The target was a DUF6916 domain-containing protein from Sphingomonadales.

Target sequence: MVIEEFQPHVGKLFRLDCEPRNVDITLVSVTPLTNHRPSMRPPFLLMFHSDPMVQLGTGIYTMRSGSFGPDMVYIEQTMPPPEALPGHYYQAVFN

Starting nanobody, numbered sequentially along the chain: EVQLVESGGGLVQPGGSLTLSCAASGFTVSDAIAAWYRQAPGKKRELVAGVSSGGSTSYMDSVKGRFTISRDNAKNSVYLQMNSLRAEDTAVYYCAAKGDSLNGELYWGQGTLVTVSS

Folding the sequences together gives this model.
């Protein structure tokens, strides 16, 4: 997947396969990263937000959104941005 | 050419053990997230175990303590040690990988069948 496939989905829900039941998180931002290998896909950072009742551990997850996926992502909790909503924030790097 | 080739599946009794192997070619497995998925008939393919490029491991709850994912960078291979097998572990097991050297694309092997039956 490439950064342009995510940009229209800012504000939308993504579903992670979790036990005992799947978890929905909201895509907050998509940020390009410095591309040190120009023959490869440009890397980017996704930031997600979860409701306060939801907390994800750091790990590898299967992510789905509408017709997208399954995709395999490494999710880790990160610091909230300025003026953050209540809940938890996560990042995933797409290299 | 990128390839993932699974082996080691078979028929085993409940409580038994198997080791699955995934030989990777066309990319360096240590630069990728590598994982084992499984799919039983009529069910969605589900993540069983994964290892990040940094070496962190993740497991589905029902296999914790029974299954171990590992990576051998010298052999460019990923393994799944499955112990204390149960009938519910019956599925086709797939090796999967994603990372920079794969242009961020998710690649799959062809699968190896594991049947746990008395």

Every structure and outcome described here was predicted by computation, and none rests on a binding measurement.

The first step, A35I/A96V/L106K, ranked lower than the starting design, which remained the current lead. All three binder positions had faced target M72: A35 in CDR1 and L106 in CDR3 packed against it, while A96 grazed it. The variant could not be placed reliably on the target. Branched side chains may have crowded the methionine, or lysine may have put a charge where a nonpolar surface was needed.

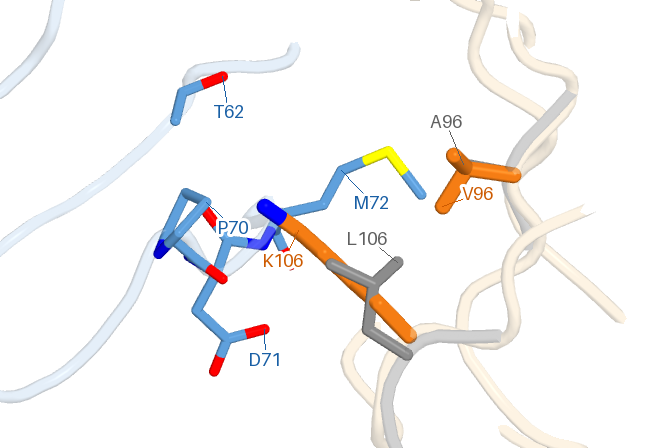
L106K and A96V on the earlier pose near target T62, P70, D71 and M72, with old side chains gray, new ones orange and target residues blue. These views use one predicted model apiece and draw its polar contacts as dashes; the description keeps to bonds found in a majority of the models.

A34V/G99D also ranked lower. Neither A34 in CDR1 nor G99 in CDR3 had made steady contact with the target, and the variant's binding mode was uncertain, so the contacts did not explain the result.

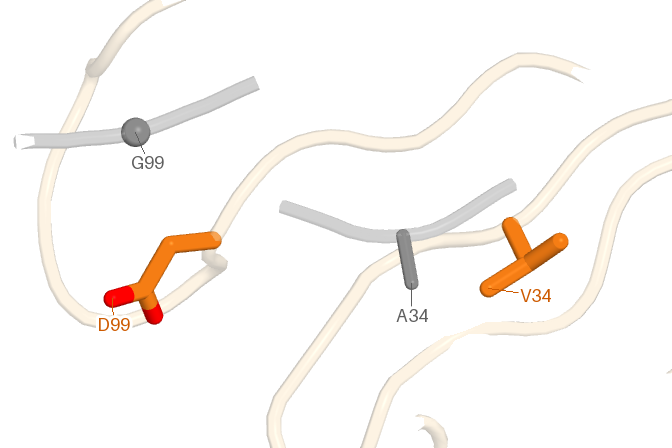
A34V and G99D, with no target residue near enough to draw.

The next step, S56Y/A96W/N103H, ranked below the starting design. The original residues had made only glancing contacts: S56 in CDR2 with target I60 and Y74, A96 with target M72, and N103 with target M40 and R41. No dependable complex emerged with three aromatic rings in their place, possibly because at least one lacked room.

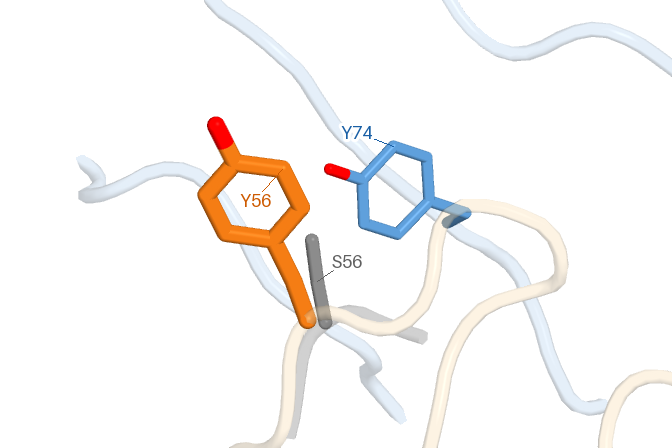
S56Y on the earlier pose, beside target Y74.

S56F/S58Y/G104N likewise ranked lower. In CDR2, S58 had hydrogen-bonded to the backbone of target I60, while G104 in CDR3 had brushed target M1, R41 and N95. The variant had no well-defined position on the target. Exchanging two small serines for rings could have kept CDR2 from approaching the I60 strand, although losing a flexible glycine could also have contributed.

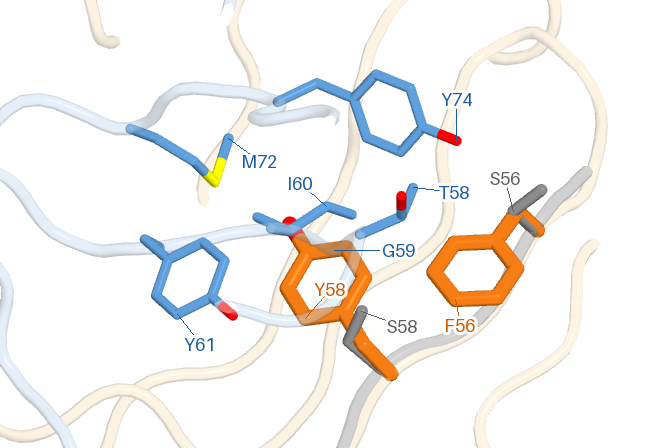
S58Y and S56F on the earlier pose, with target T58, G59, I60, Y61, M72 and Y74.

With K98H/D100N, the design again ranked lower. Binder K98 had formed a salt bridge with target D71, hydrogen-bonded to the M72 backbone and packed against both residues and F94. Binder D100 had paired with target R37 and rested against M40 and N95. The new contacts could not be assigned, but a shorter, mostly uncharged histidine and a neutral asparagine would be expected to give up both salt bridges.

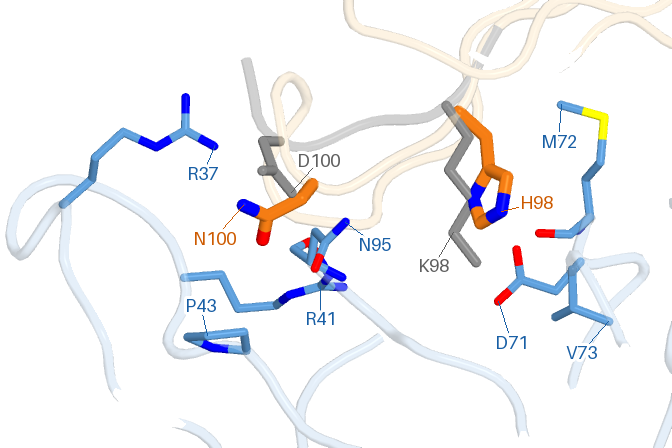
K98H and D100N on the earlier pose, among target R37, R41, D71, M72 and N95.

S58H/S101Y ranked higher and became the current lead. Neither new side chain made much contact. H58 only grazed target I60, where serine had made a hydrogen bond, and position 101 in CDR3 exchanged a light touch on target M40 for one on N95.

The larger changes lay elsewhere. Binder L102 now packed against target V93, and the backbones of binder R45 and N103 hydrogen-bonded to target R64 and R41, respectively. Binder A35 lost its packing with target M72, as did K98 with target F94. The benefit may therefore have come from CDR3 settling differently, and it could not be assigned to either replacement alone.

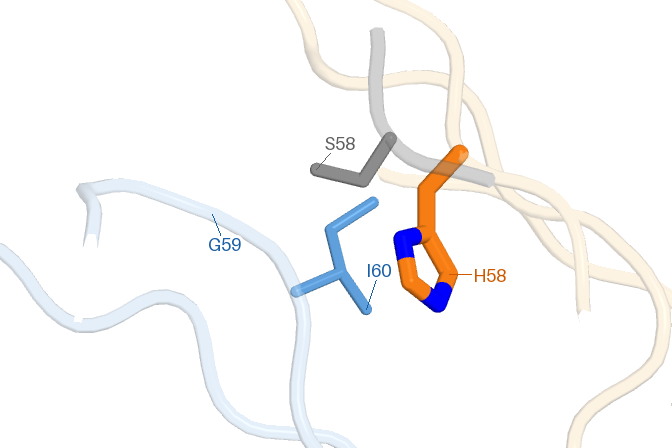
S58H beside target G59 and I60.

Made on this new lead, A97L/G99E/D100N ranked far lower. Binder A97 had lightly touched target M72, G99 had no steady partner, and D100 had held the salt bridge to target R37. The variant yielded no trustworthy pose. Neutralizing D100 was one plausible cause, and added bulk at two small CDR3 positions was another.

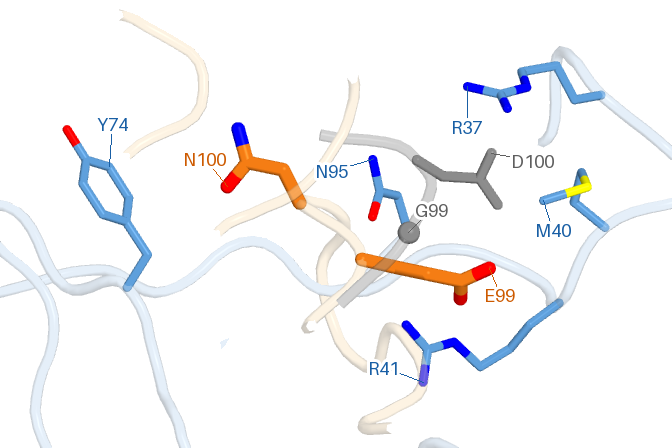
D100N and G99E on the earlier pose, with target R37, M40, R41, Y74 and N95.

S53T/S56D/L106I also ranked far below the current lead. The two CDR2 serines had no persistent target contacts, whereas L106 had packed against target D71 and M72. Isoleucine is similarly hydrophobic but branches closer to the backbone, so it may have fitted that surface less well. Without a reliable structure, an effect of the CDR2 replacements could not be excluded.

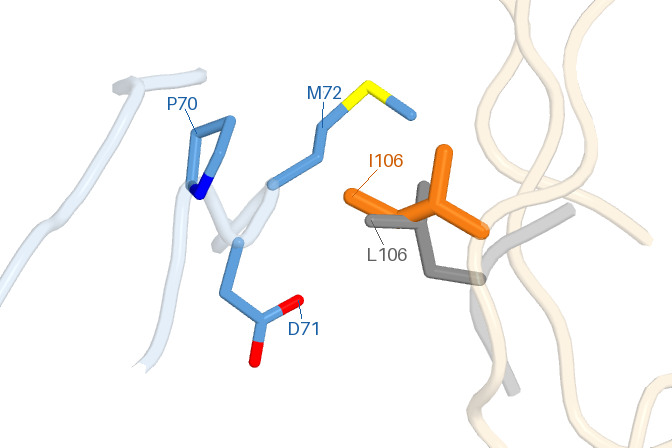
L106I near target P70, D71 and M72.

The step Y101H/L102A ranked far lower. Binder Y101 had only skimmed target N95, but L102 had made a hydrophobic contact with target V93. The variant's placement was unresolved. Alanine would probably be too short to preserve the leucine's packing, though its effect was not separated from that of the histidine.

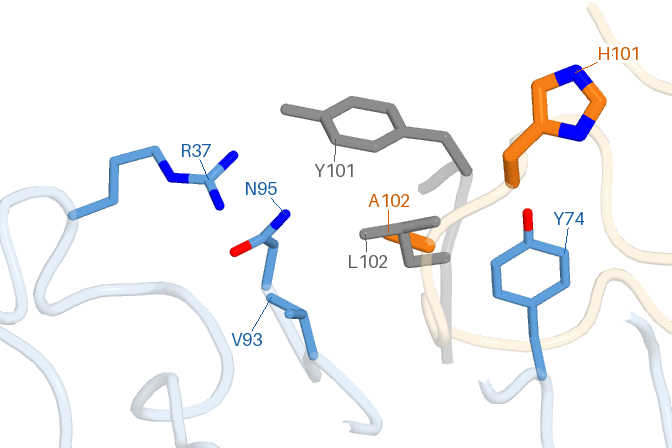
L102A and Y101H with target R37, Y74, V93 and N95.

A34L/N103V ranked much lower as well. Binder A34 had sat at the margin of target I60 and M72, while N103 was extensively engaged in the current lead. It packed against target V73, Y74, V93 and F94, and its side chain hydrogen-bonded to the backbones of Y74 and V93. Its own backbone bonded to target R41 and to the backbones of V93 and N95. No convincing complex was obtained, perhaps because valine lacks the amide needed to satisfy the target's backbone groups.

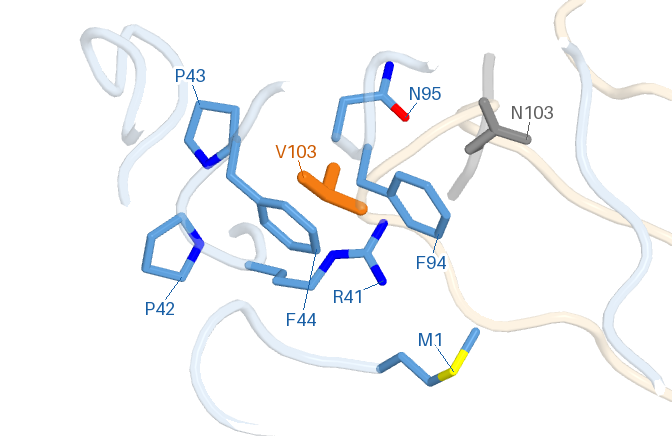
N103V on the earlier pose, among target M1, R41, P43, F44, F94 and N95.

Three adjacent CDR3 replacements, G104Q/E105L/L106Y, ranked far lower. The backbone of G104 had hydrogen-bonded to target N95, E105 had lain loosely near target M1, R41 and N95, and L106 had covered target D71 and M72. The variant did not dock consistently. Glutamine may have disfavored a backbone shape available to glycine, or tyrosine may have been too large for the leucine's site.

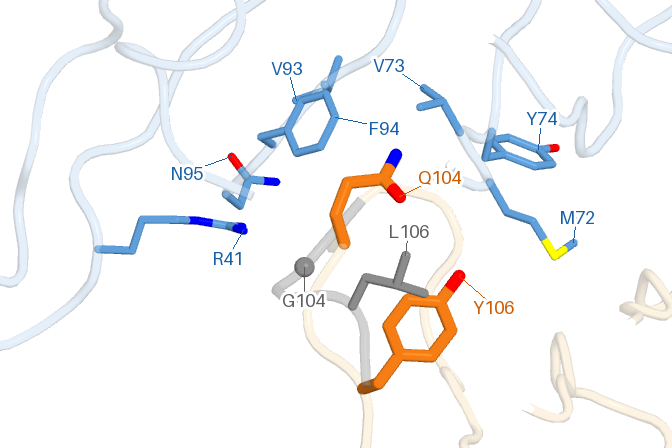
G104Q and L106Y with target R41, M72, V73, Y74, V93, F94 and N95.

A97M/N103Y/L106F similarly ranked far beneath the current lead. It enlarged two binder residues next to target M72 and put a ring in place of the amide that had bonded to target Y74 and V93. The resulting geometry was uncertain, but crowding and lost hydrogen bonds were both reasonable explanations.

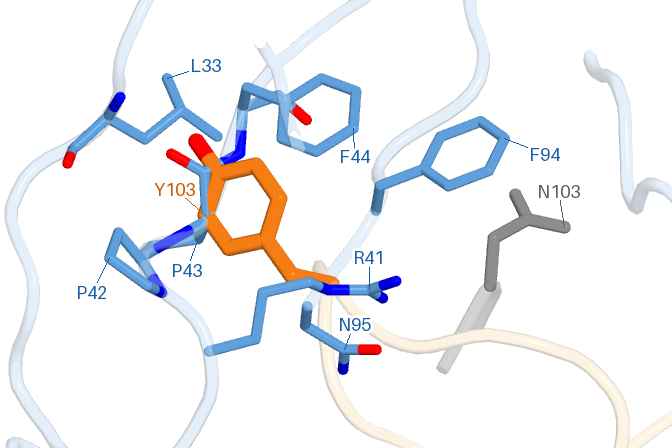
N103Y on the earlier pose, among target L33, R41, P43, F44, F94 and N95.

V51F/H58W/D100S ranked far lower too. In CDR2, V51 and H58 had each made marginal contact with target I60, and the variant with larger aromatics there had no credible pose. Serine also removed the charge with which binder D100 had paired with target R37, so either loop could have been responsible.

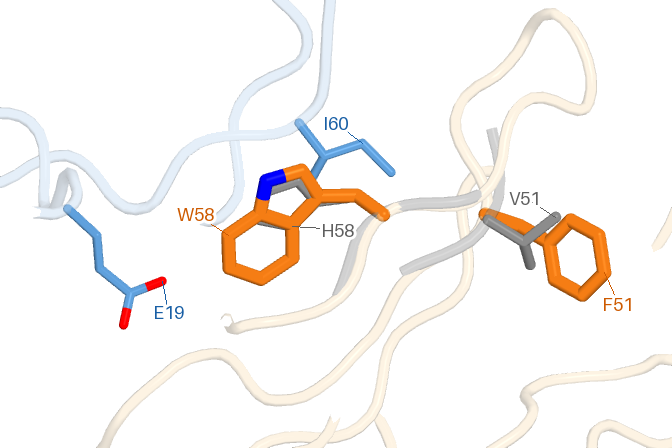
H58W and V51F on the earlier pose, near target E19 and I60.

S53T/H58S/Y101S ranked lower, leaving the current lead in place. Binder S53 had no steady contact, and H58 and Y101 had only brushed target I60 and N95, respectively. These contacts explained little, and the variant's own were undetermined. Because it amounted to the starting design plus S53T, it may simply have surrendered the benefit of S58H/S101Y.

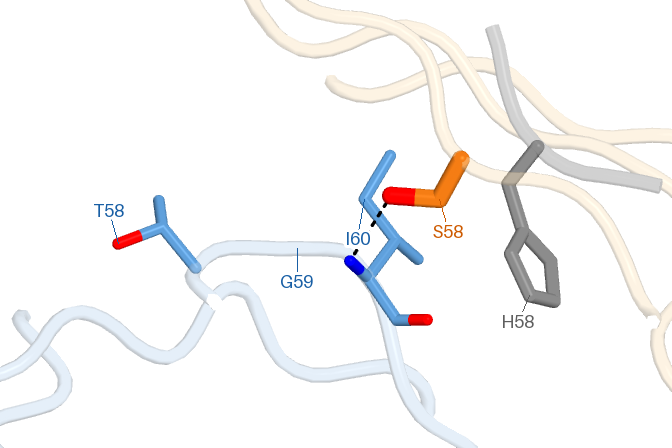
H58S beside target T58, G59 and I60.

S56D/H58S/G99D ranked far higher and was carried forward as the current lead, with Y101 retained. Where glycine had made no steady contact, D99 formed a salt bridge with target R41. Neither D56 nor the restored S58 engaged the target steadily. Binder D100 gained a hydrogen bond to target N95, and L102 gained packing against the same residue. Binder Y37 lost its packing with target T62, and the backbone bonds from binder R45 and N103 to target R64 and R41 disappeared.

A carboxylate facing the arginine in this target loop was the most direct explanation, but the step did not isolate it. Each of the three replacements had also appeared in a lower-ranked variant. Any benefit of G99D may thus have required Y101 or a CDR2 change, or been masked earlier by A34V.

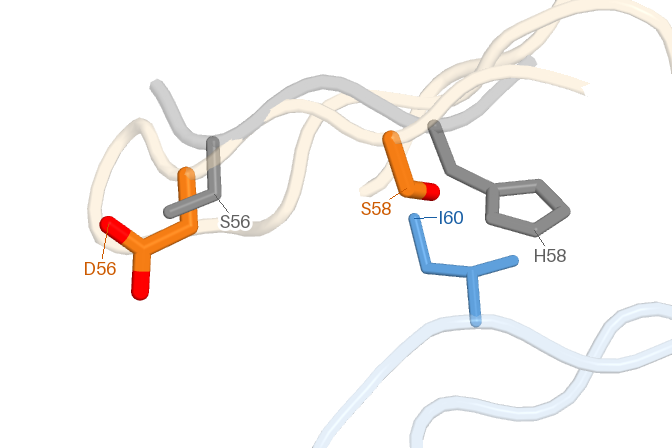
H58S and S56D near target I60.

Against this lead, A35F/D100Y ranked far lower. Binder A35 had just reached target M72, and D100 had hydrogen-bonded to target N95. The variant could not be positioned with confidence. Phenylalanine may have overfilled the space beside the methionine, while tyrosine was unlikely to reproduce the short reach of aspartate.

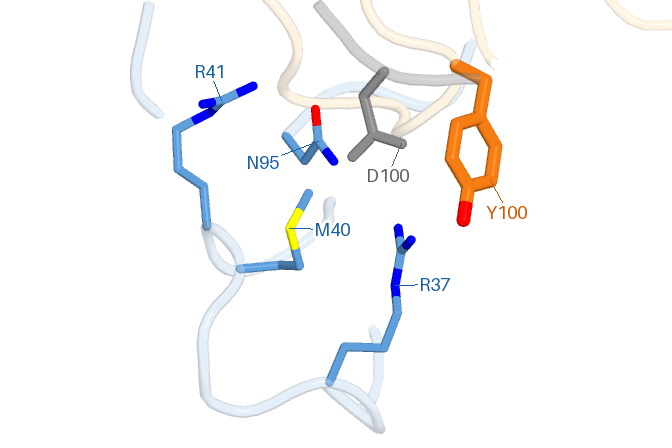
D100Y on the earlier pose, with target R37, M40, R41 and N95.

A96V/N103H ranked far below the current lead. V96 grazed target M72 just as alanine had, but the contacts at position 103 changed completely. Asparagine had packed against target V73, Y74 and F94 and bonded to the backbones of Y74, V93 and N95, whereas histidine made only a backbone-to-backbone hydrogen bond with target M1.

Binder D99 lost its salt bridge to target R41, and D100 took it over while releasing target N95. Binder Y37 no longer packed against target M72, although D56 gained packing and a hydrogen bond with target Y74. The pattern suggested that histidine could not occupy the asparagine's site, but a contribution from A96V remained possible.

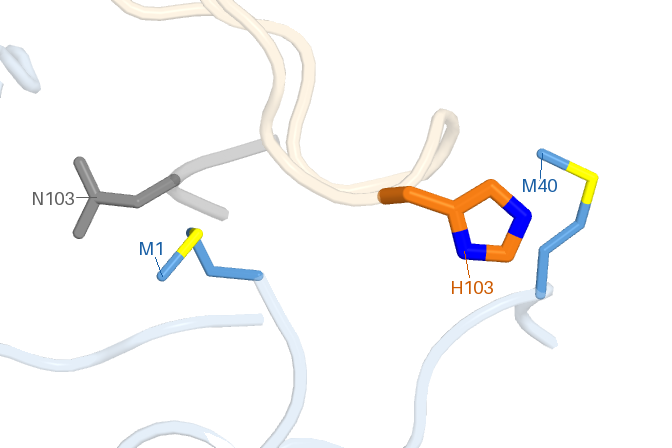
N103H near target M1 and M40, with the previous binder overlaid on the new pose.

The best design overall came from the S56D/H58S/G99D step and differed from the start by S56D/G99D/S101Y. It ranked far higher than the starting nanobody, and its interface was predicted with moderate confidence.

Final sequence: EVQLVESGGGLVQPGGSLTLSCAASGFTVSDAIAAWYRQAPGKKRELVAGVSSGGDTSYMDSVKGRFTISRDNAKNSVYLQMNSLRAEDTAVYYCAAKDDYLNGELYWGQGTLVTVSS

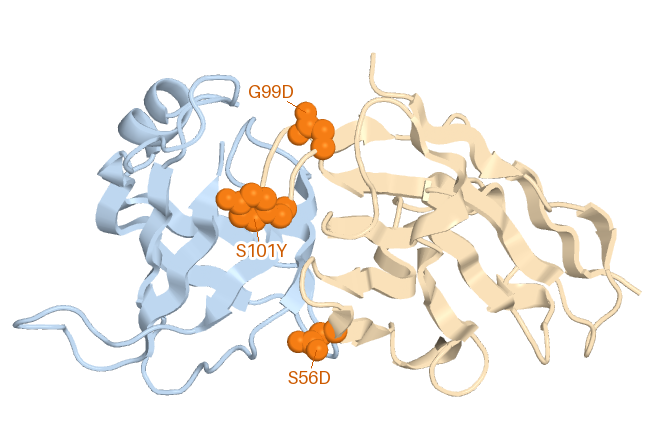
The final complex, with the target pale blue, the binder pale orange and the side chains of S56D, G99D and S101Y as orange spheres.

Overall, the predictions favored a binder that covered the target's strand residues I60, M72 and Y74 with closely fitting, mostly nonpolar side chains. Binder I33 packed against all three, L47 against I60, S52 against Y74, and Y37 and L106 against M72. Binder Y37 also hydrogen-bonded to target T62, and the D61 backbone to target E19.

In CDR3, they favored a long, positive side chain at 98 for target D71, and aspartates at 99 and 100 for target R41 and N95. Leucine at 102 covered target V93 and N95, and the compact amide of N103 bonded to the target backbone at Y74 and V93. Binder D56 and Y101 belonged to favored combinations without having clear contact roles.

The predictions disfavored variants that enlarged the binder's alanines at 34, 35, 96 or 97, placed large aromatics in CDR2, removed the charge at 98 or 100, or replaced L102, N103, G104 or L106. Since every step combined replacements, these preferences were inferences about individual positions. Together they pointed to keeping the alanines around target M72 small, preserving the asparagine's hydrogen bonds and meeting target D71 and R41 with opposite charges.